Client: A tyrosine sits among the loops of this site on the phenylacetic acid degradation protein from Bacteroidales, and I have a 72-residue minibinder for it.

Target: MDYVDFFKKDHFAMDAGIELKEVKPGYAVACVNVIEKHLNAGGVVQGGLLFTLADLAIAAAANAHGLLAFSIQSDIRFLSSGYLNDILTATATEILLHKTVCHYRVEIKNQSDVLIAVCDGICYRKNATNGL

Starting binder: SDEPEDPDDSLAVRAAKRQVAQALEILQDPGISPARRARVIAGLREIRARFGGEWYDKLSPRNRELLDRYLN

Consultant: Every structure and binding outcome here comes from computation, with nothing measured. The binder's first helix lies against target Tyr83 and its neighbours, while the second meets the target's loop from Gln111 to Asp113. Each mutant is compared with the parent, the best design so far.

Client: Is binding impaired by A12E/E46L/F51E?

Consultant: Not at all; predicted binding is greatly enhanced, and this becomes the parent. Leu46, in helix 2, keeps glutamate's contact with target Gln111, perhaps more comfortably without a charge. Binder position 12 still grazes target Leu84, while the binder's loop loses contacts from position 51 to target Asn85 and from Arg50 to target Ile87. No single swap can take the credit.

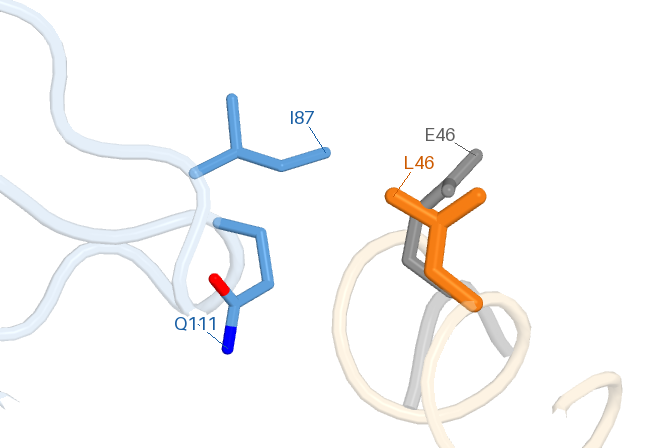
E46L near target Ile87 and Gln111, with the old side chain gray, the new one orange and target residues blue. Here and below, any dashes link polar atoms that lie close in one sampled model; the discussion ignores those that don't recur across predictions.

Client: What happens to binding if we go with E12R/R18L/Q19T?

Consultant: It is predicted to get much weaker, with no reliable pose. In the parent's first helix, Arg18 rests against target Tyr83, and Gln19 hydrogen-bonds to target Asp86 and the Leu84 backbone. Threonine may be too short to reach both, though the other swaps could also matter.

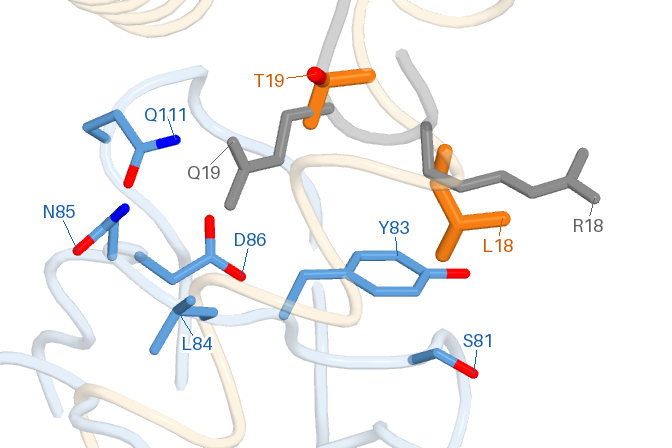
Q19T and R18L on the parent's pose, near target Tyr83, Leu84 and Asp86.

Client: Does A15G compromise recognition of the target?

Consultant: No, modelled recognition improves, and the swap is kept. Ala15, in helix 1, lies against target Tyr83 and Leu84; glycine only brushes Tyr83, and binder Leu11 loses its contact with Leu84. Lost contacts don't explain a gain, though removing the methyl may let the helix settle differently.

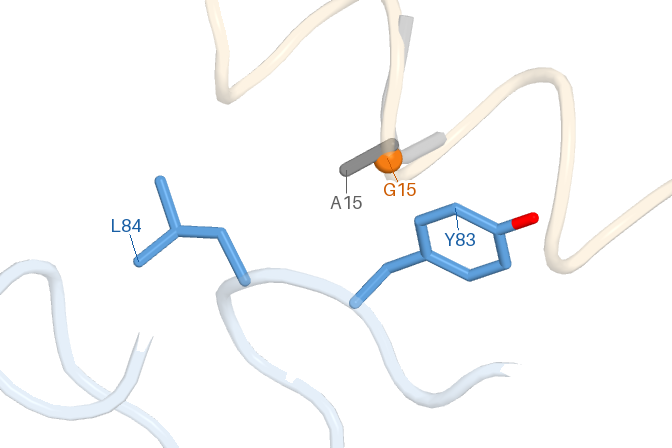
A15G beside target Tyr83 and Leu84.

Client: Does E12D/Q22L/V40L make this binder stickier?

Consultant: No, far less sticky by prediction, and its placement is uncertain. The parent's Gln22 hydrogen-bonds to target Ser80 and the Ser81 backbone, which a leucine side chain cannot do. Shortening binder Glu12 beside target Leu84, or enlarging Val40 beside target Ser112, may add to the cost.

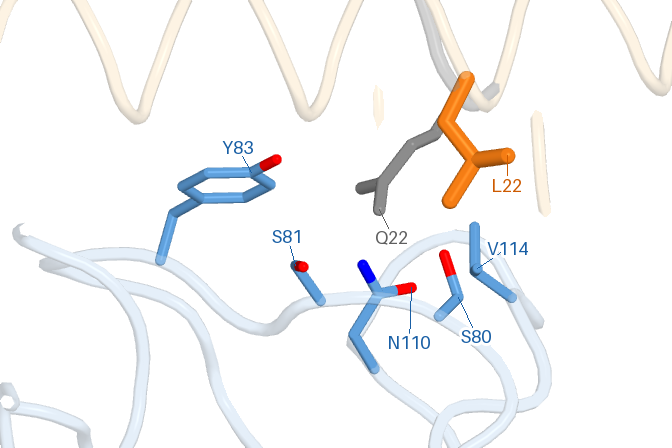
Q22L on the parent's pose, near target Ser80, Ser81, Tyr83 and Val114.

Client: A basic question: what does R39M do to affinity?

Consultant: It reduces predicted affinity. Arg39, in helix 2, forms a salt bridge with target Asp113. Methionine still touches that aspartate but has no charge to pair with it, which probably accounts for the drop. Binder Gln22 also loses contact with target Tyr83.

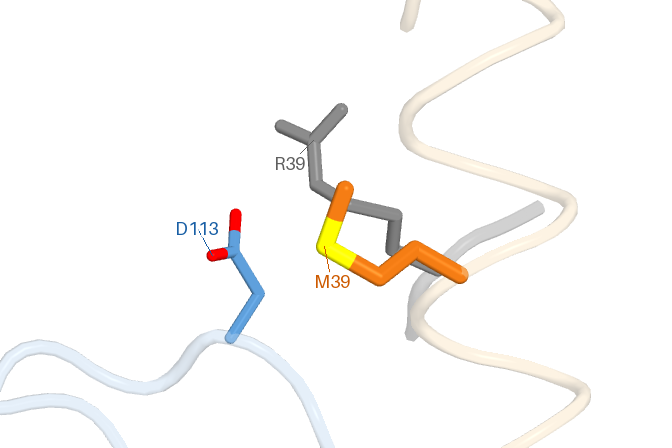
R39M beside target Asp113.

Client: Is binding impaired by R36K/R39Y/I47L?

Consultant: Yes, severely in the prediction, which finds no dependable pose. Both parent arginines pair with target Asp113, and Arg36 also hydrogen-bonds to its backbone. Tyrosine lacks the charge and lysine has less hydrogen-bonding reach, so that grip plausibly loosens. Binder Ile47 only skims the target beforehand.

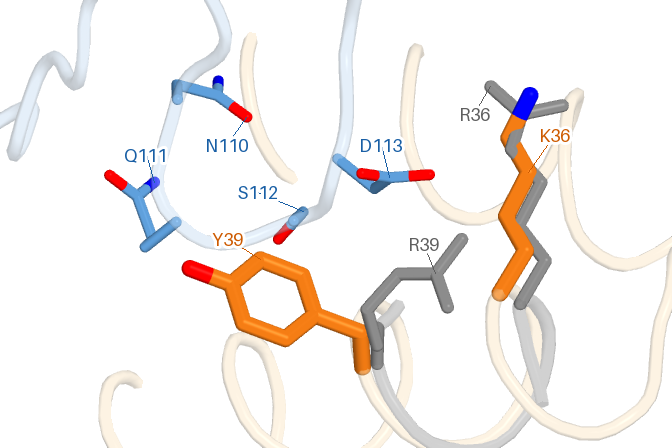
R39Y and R36K on the parent's pose, near target Ser112 and Asp113.

Client: What happens if we go with R39Y/L44Q/R50W?

Consultant: Expected binding gets much weaker, and the pose is unresolved. Tyrosine cannot keep the salt bridge to target Asp113, and bulky tryptophan may forfeit the hydrogen bond from binder Arg50 to the target's Asn85 backbone. Binder Leu44 hardly reaches target Ser112, but a polar replacement could unsettle the fold.

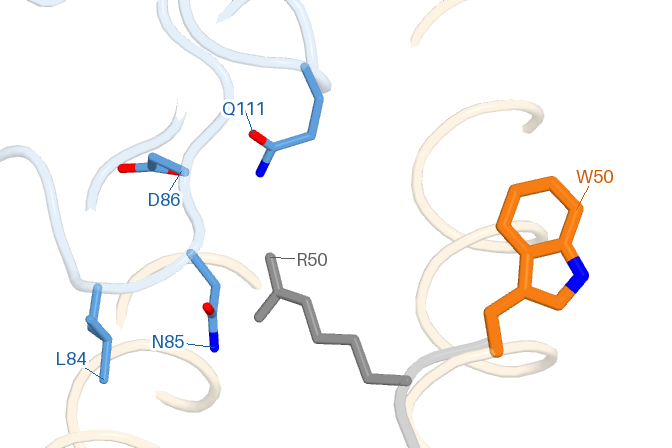
R50W on the parent's pose, near target Leu84, Asn85 and Asp86.

Client: Does L11Q/E12V/R36F compromise recognition?

Consultant: Yes, computed recognition is badly compromised, with no trustworthy placement. In the parent, Leu11 nestles against target Glu36 and Leu39, and Glu12 against target Leu84. Glutamine is less suited to a greasy contact, and phenylalanine cannot reproduce Arg36's bonds to target Asp113. Any of these could contribute.

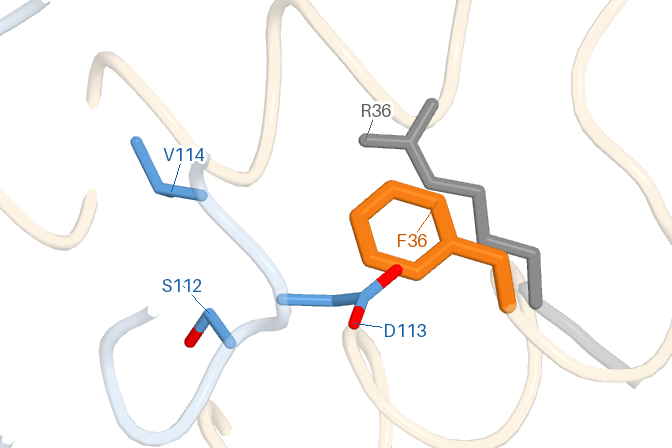
R36F on the parent's pose, near target Ser112, Asp113 and Val114.

Client: Does V40A/L44F/L46A make it stickier?

Consultant: No, it is predicted to be much less sticky, without a settled pose. Binder Val40 and Leu46 lean on target Ser112 and Gln111 respectively. Alanines probably leave gaps there, while phenylalanine at binder position 44 may crowd its neighbours.

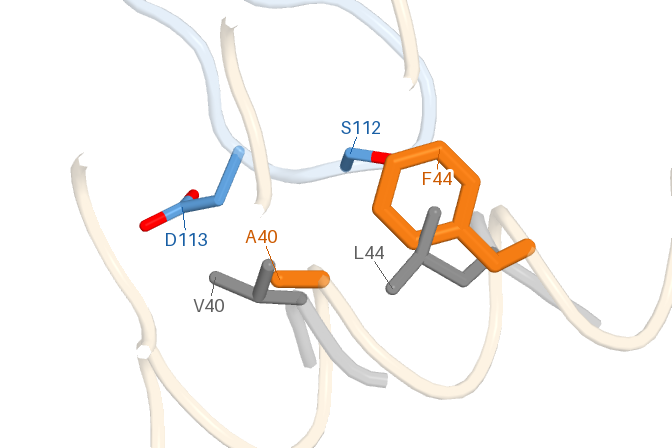
V40A and L44F on the parent's pose, near target Ser112 and Asp113.

Client: What does G15F/A23Y/I47F do to affinity?

Consultant: It sharply reduces modelled affinity, leaving the arrangement in doubt. The parent's Gly15 just reaches target Tyr83, while Ala23 and Ile47 graze target Ser112. Light contact need not mean spare room, and these aromatic rings may simply not fit.

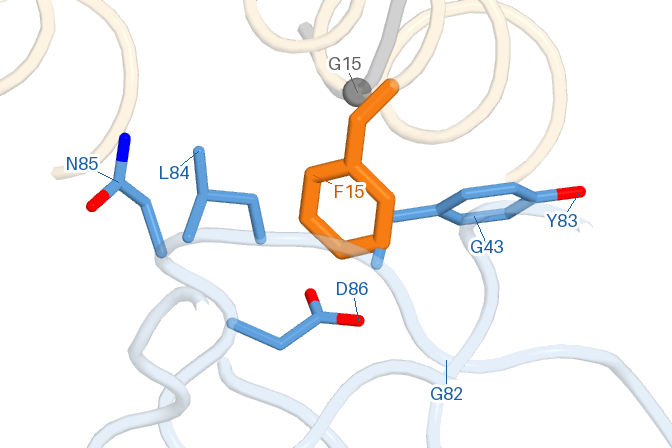
G15F on the parent's pose, near target Tyr83 and Leu84.

Client: Is binding impaired by R18I/Q19T/A23Y?

Consultant: Yes, predicted binding is heavily impaired, and no clear pose emerges. Binder Arg18's contact with target Tyr83 and Gln19's hydrogen bonds are again at stake. Isoleucine and threonine also branch near the backbone, which can strain a helix, though neither swap is isolated.

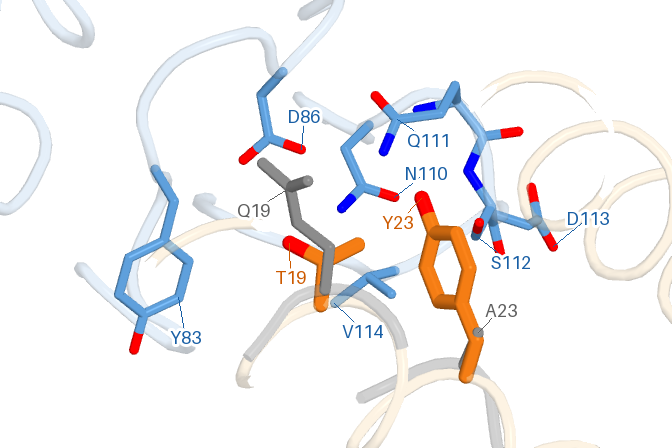
Q19T and A23Y on the parent's pose, near target Tyr83, Asp86 and Ser112.

Client: What happens to binding with G52N/D57E/K58R?

Consultant: It improves in the prediction, and this mutant becomes the parent. Binder position 52 is in a loop, and 57 and 58 are in helix 3. None makes a lasting target contact before or after, so contacts don't explain the gain. Glutamate generally suits a helix better than aspartate, so a steadier fold is one possibility.

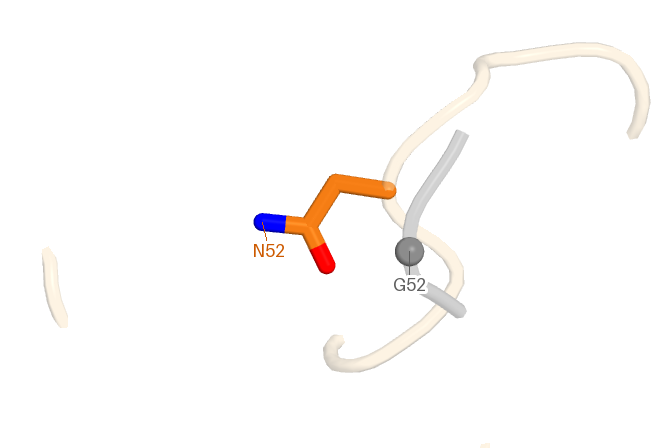
G52N, with no target residue close enough to draw.

Client: Does L11H/Q19H/Q22K compromise recognition?

Consultant: Yes, recognition is expected to suffer greatly, and the pose is unreliable. The parent's glutamines bond to target Ser80, Asp86 and nearby backbone. Histidine has a different reach, and lysine cannot accept hydrogen bonds, so that network may fail. Binder His11 may also suit target Leu39 less well than leucine does.

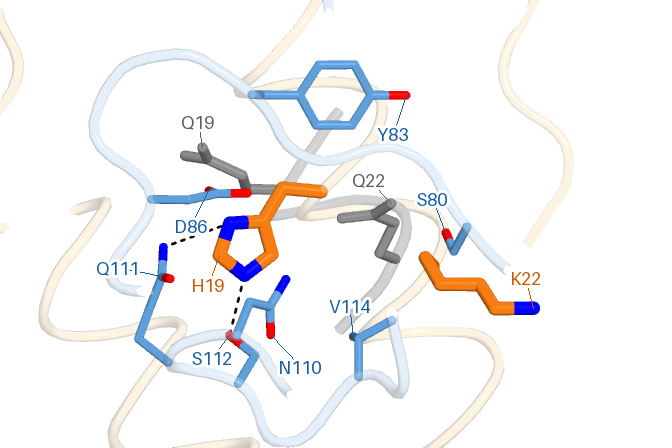
Q19H and Q22K near target Ser80, Tyr83 and Asp86.

Client: Does R39K/L46K/I47V make the binder stickier?

Consultant: No, far less sticky as modelled. Binder Lys39 touches target Asp113 without forming arginine's salt bridge, suggesting that charge alone is insufficient. Lys46 only skims target Gln111, where leucine sits snugly, and Val47 loses isoleucine's faint contact with target Ser112. The losses may add up.

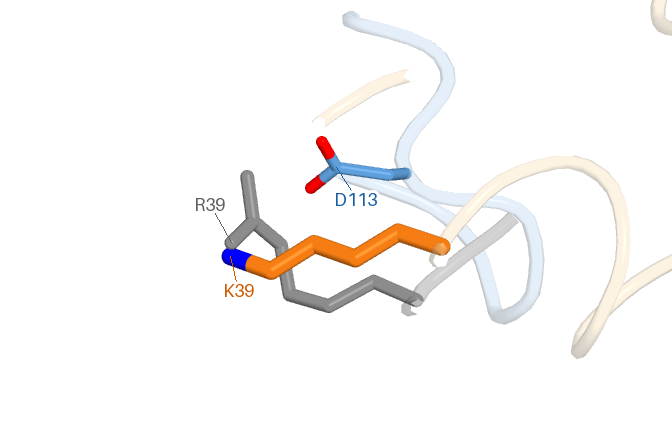
R39K beside target Asp113.

Client: What does Q19F alone do to affinity?

Consultant: It greatly reduces predicted affinity, and the binder adopts a different pose. The hydrogen bonds to target Leu84 and Asp86 vanish, as does the Tyr83 contact. The ring instead lies against target Asn33, Ile35, Asn85, Asp86 and Ile87. That packing apparently cannot replace the amide's polar bonds.

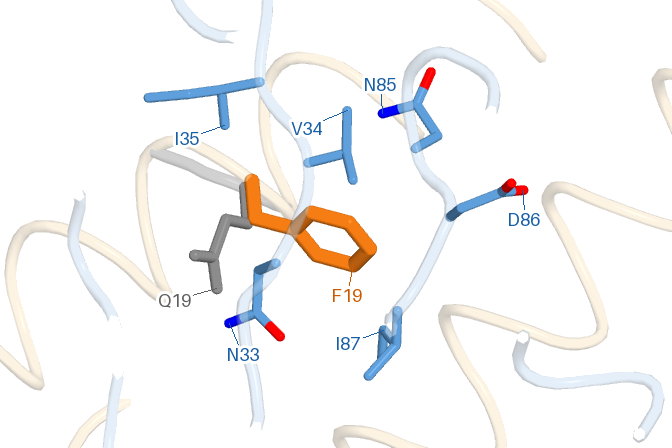
Q19F with the parent laid onto the new pose, near target Asn33, Ile35, Asn85, Asp86 and Ile87.

Client: Is binding impaired by G43A/L46P/I47V?

Consultant: Yes, computed binding is strongly impaired, with no convincing pose. Proline probably distorts helix 2 where Leu46 meets target Gln111. Binder Gly43 and Ile47 lightly touch target Gln111 and Ser112, so changing their size could disturb the fit too.

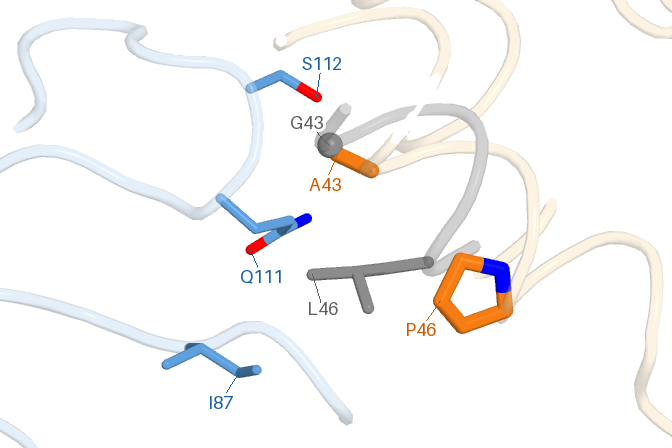
G43A and L46P near target Ile87, Gln111 and Ser112.

Client: Which design comes out best overall?

Consultant: The one carrying A12E/A15G/E46L/F51E/G52N/D57E/K58R. It is predicted to bind far better than the start, with a confidently modelled interface.

Final binder: SDEPEDPDDSLEVRGAKRQVAQALEILQDPGISPARRARVIAGLRLIRARENGEWYERLSPRNRELLDRYLN

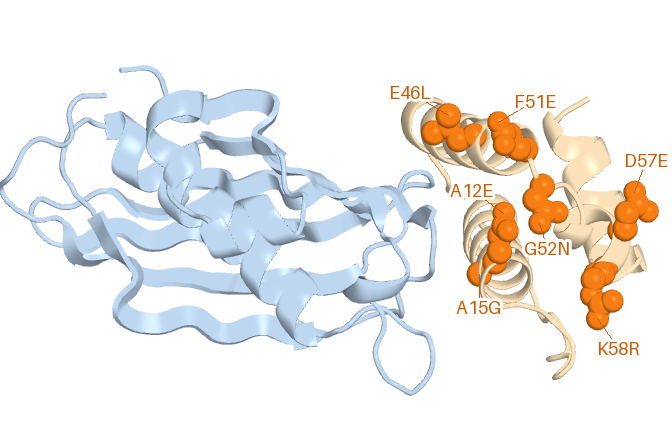
The whole final complex, with the target pale blue, the binder pale orange and side chains that differ from the start as orange spheres.

Client: So what does this target want from a binder?

Consultant: The predictions favor well-placed polar bonds with modest packing around them. On helix 1, that means Gln19 for target Asp86 and the Leu84 backbone, Gln22 for target Ser80 and Ser81, and Arg18 and a tiny Gly15 beside target Tyr83. On helix 2, it means Arg36 and Arg39 for target Asp113. Binder Arg14 and Arg50 bond to the target backbone at Gly42 and Asn85, while binder Leu11, Ile26, Val40 and Leu46 supply aliphatic packing.

The clearest things to avoid, from single swaps, are phenylalanine at binder position 19 and methionine at 39. Less directly, the combined swaps argue against replacing Gln22 or Arg36, trimming the aliphatic contacts, adding rings at lightly touching positions, or putting proline in helix 2.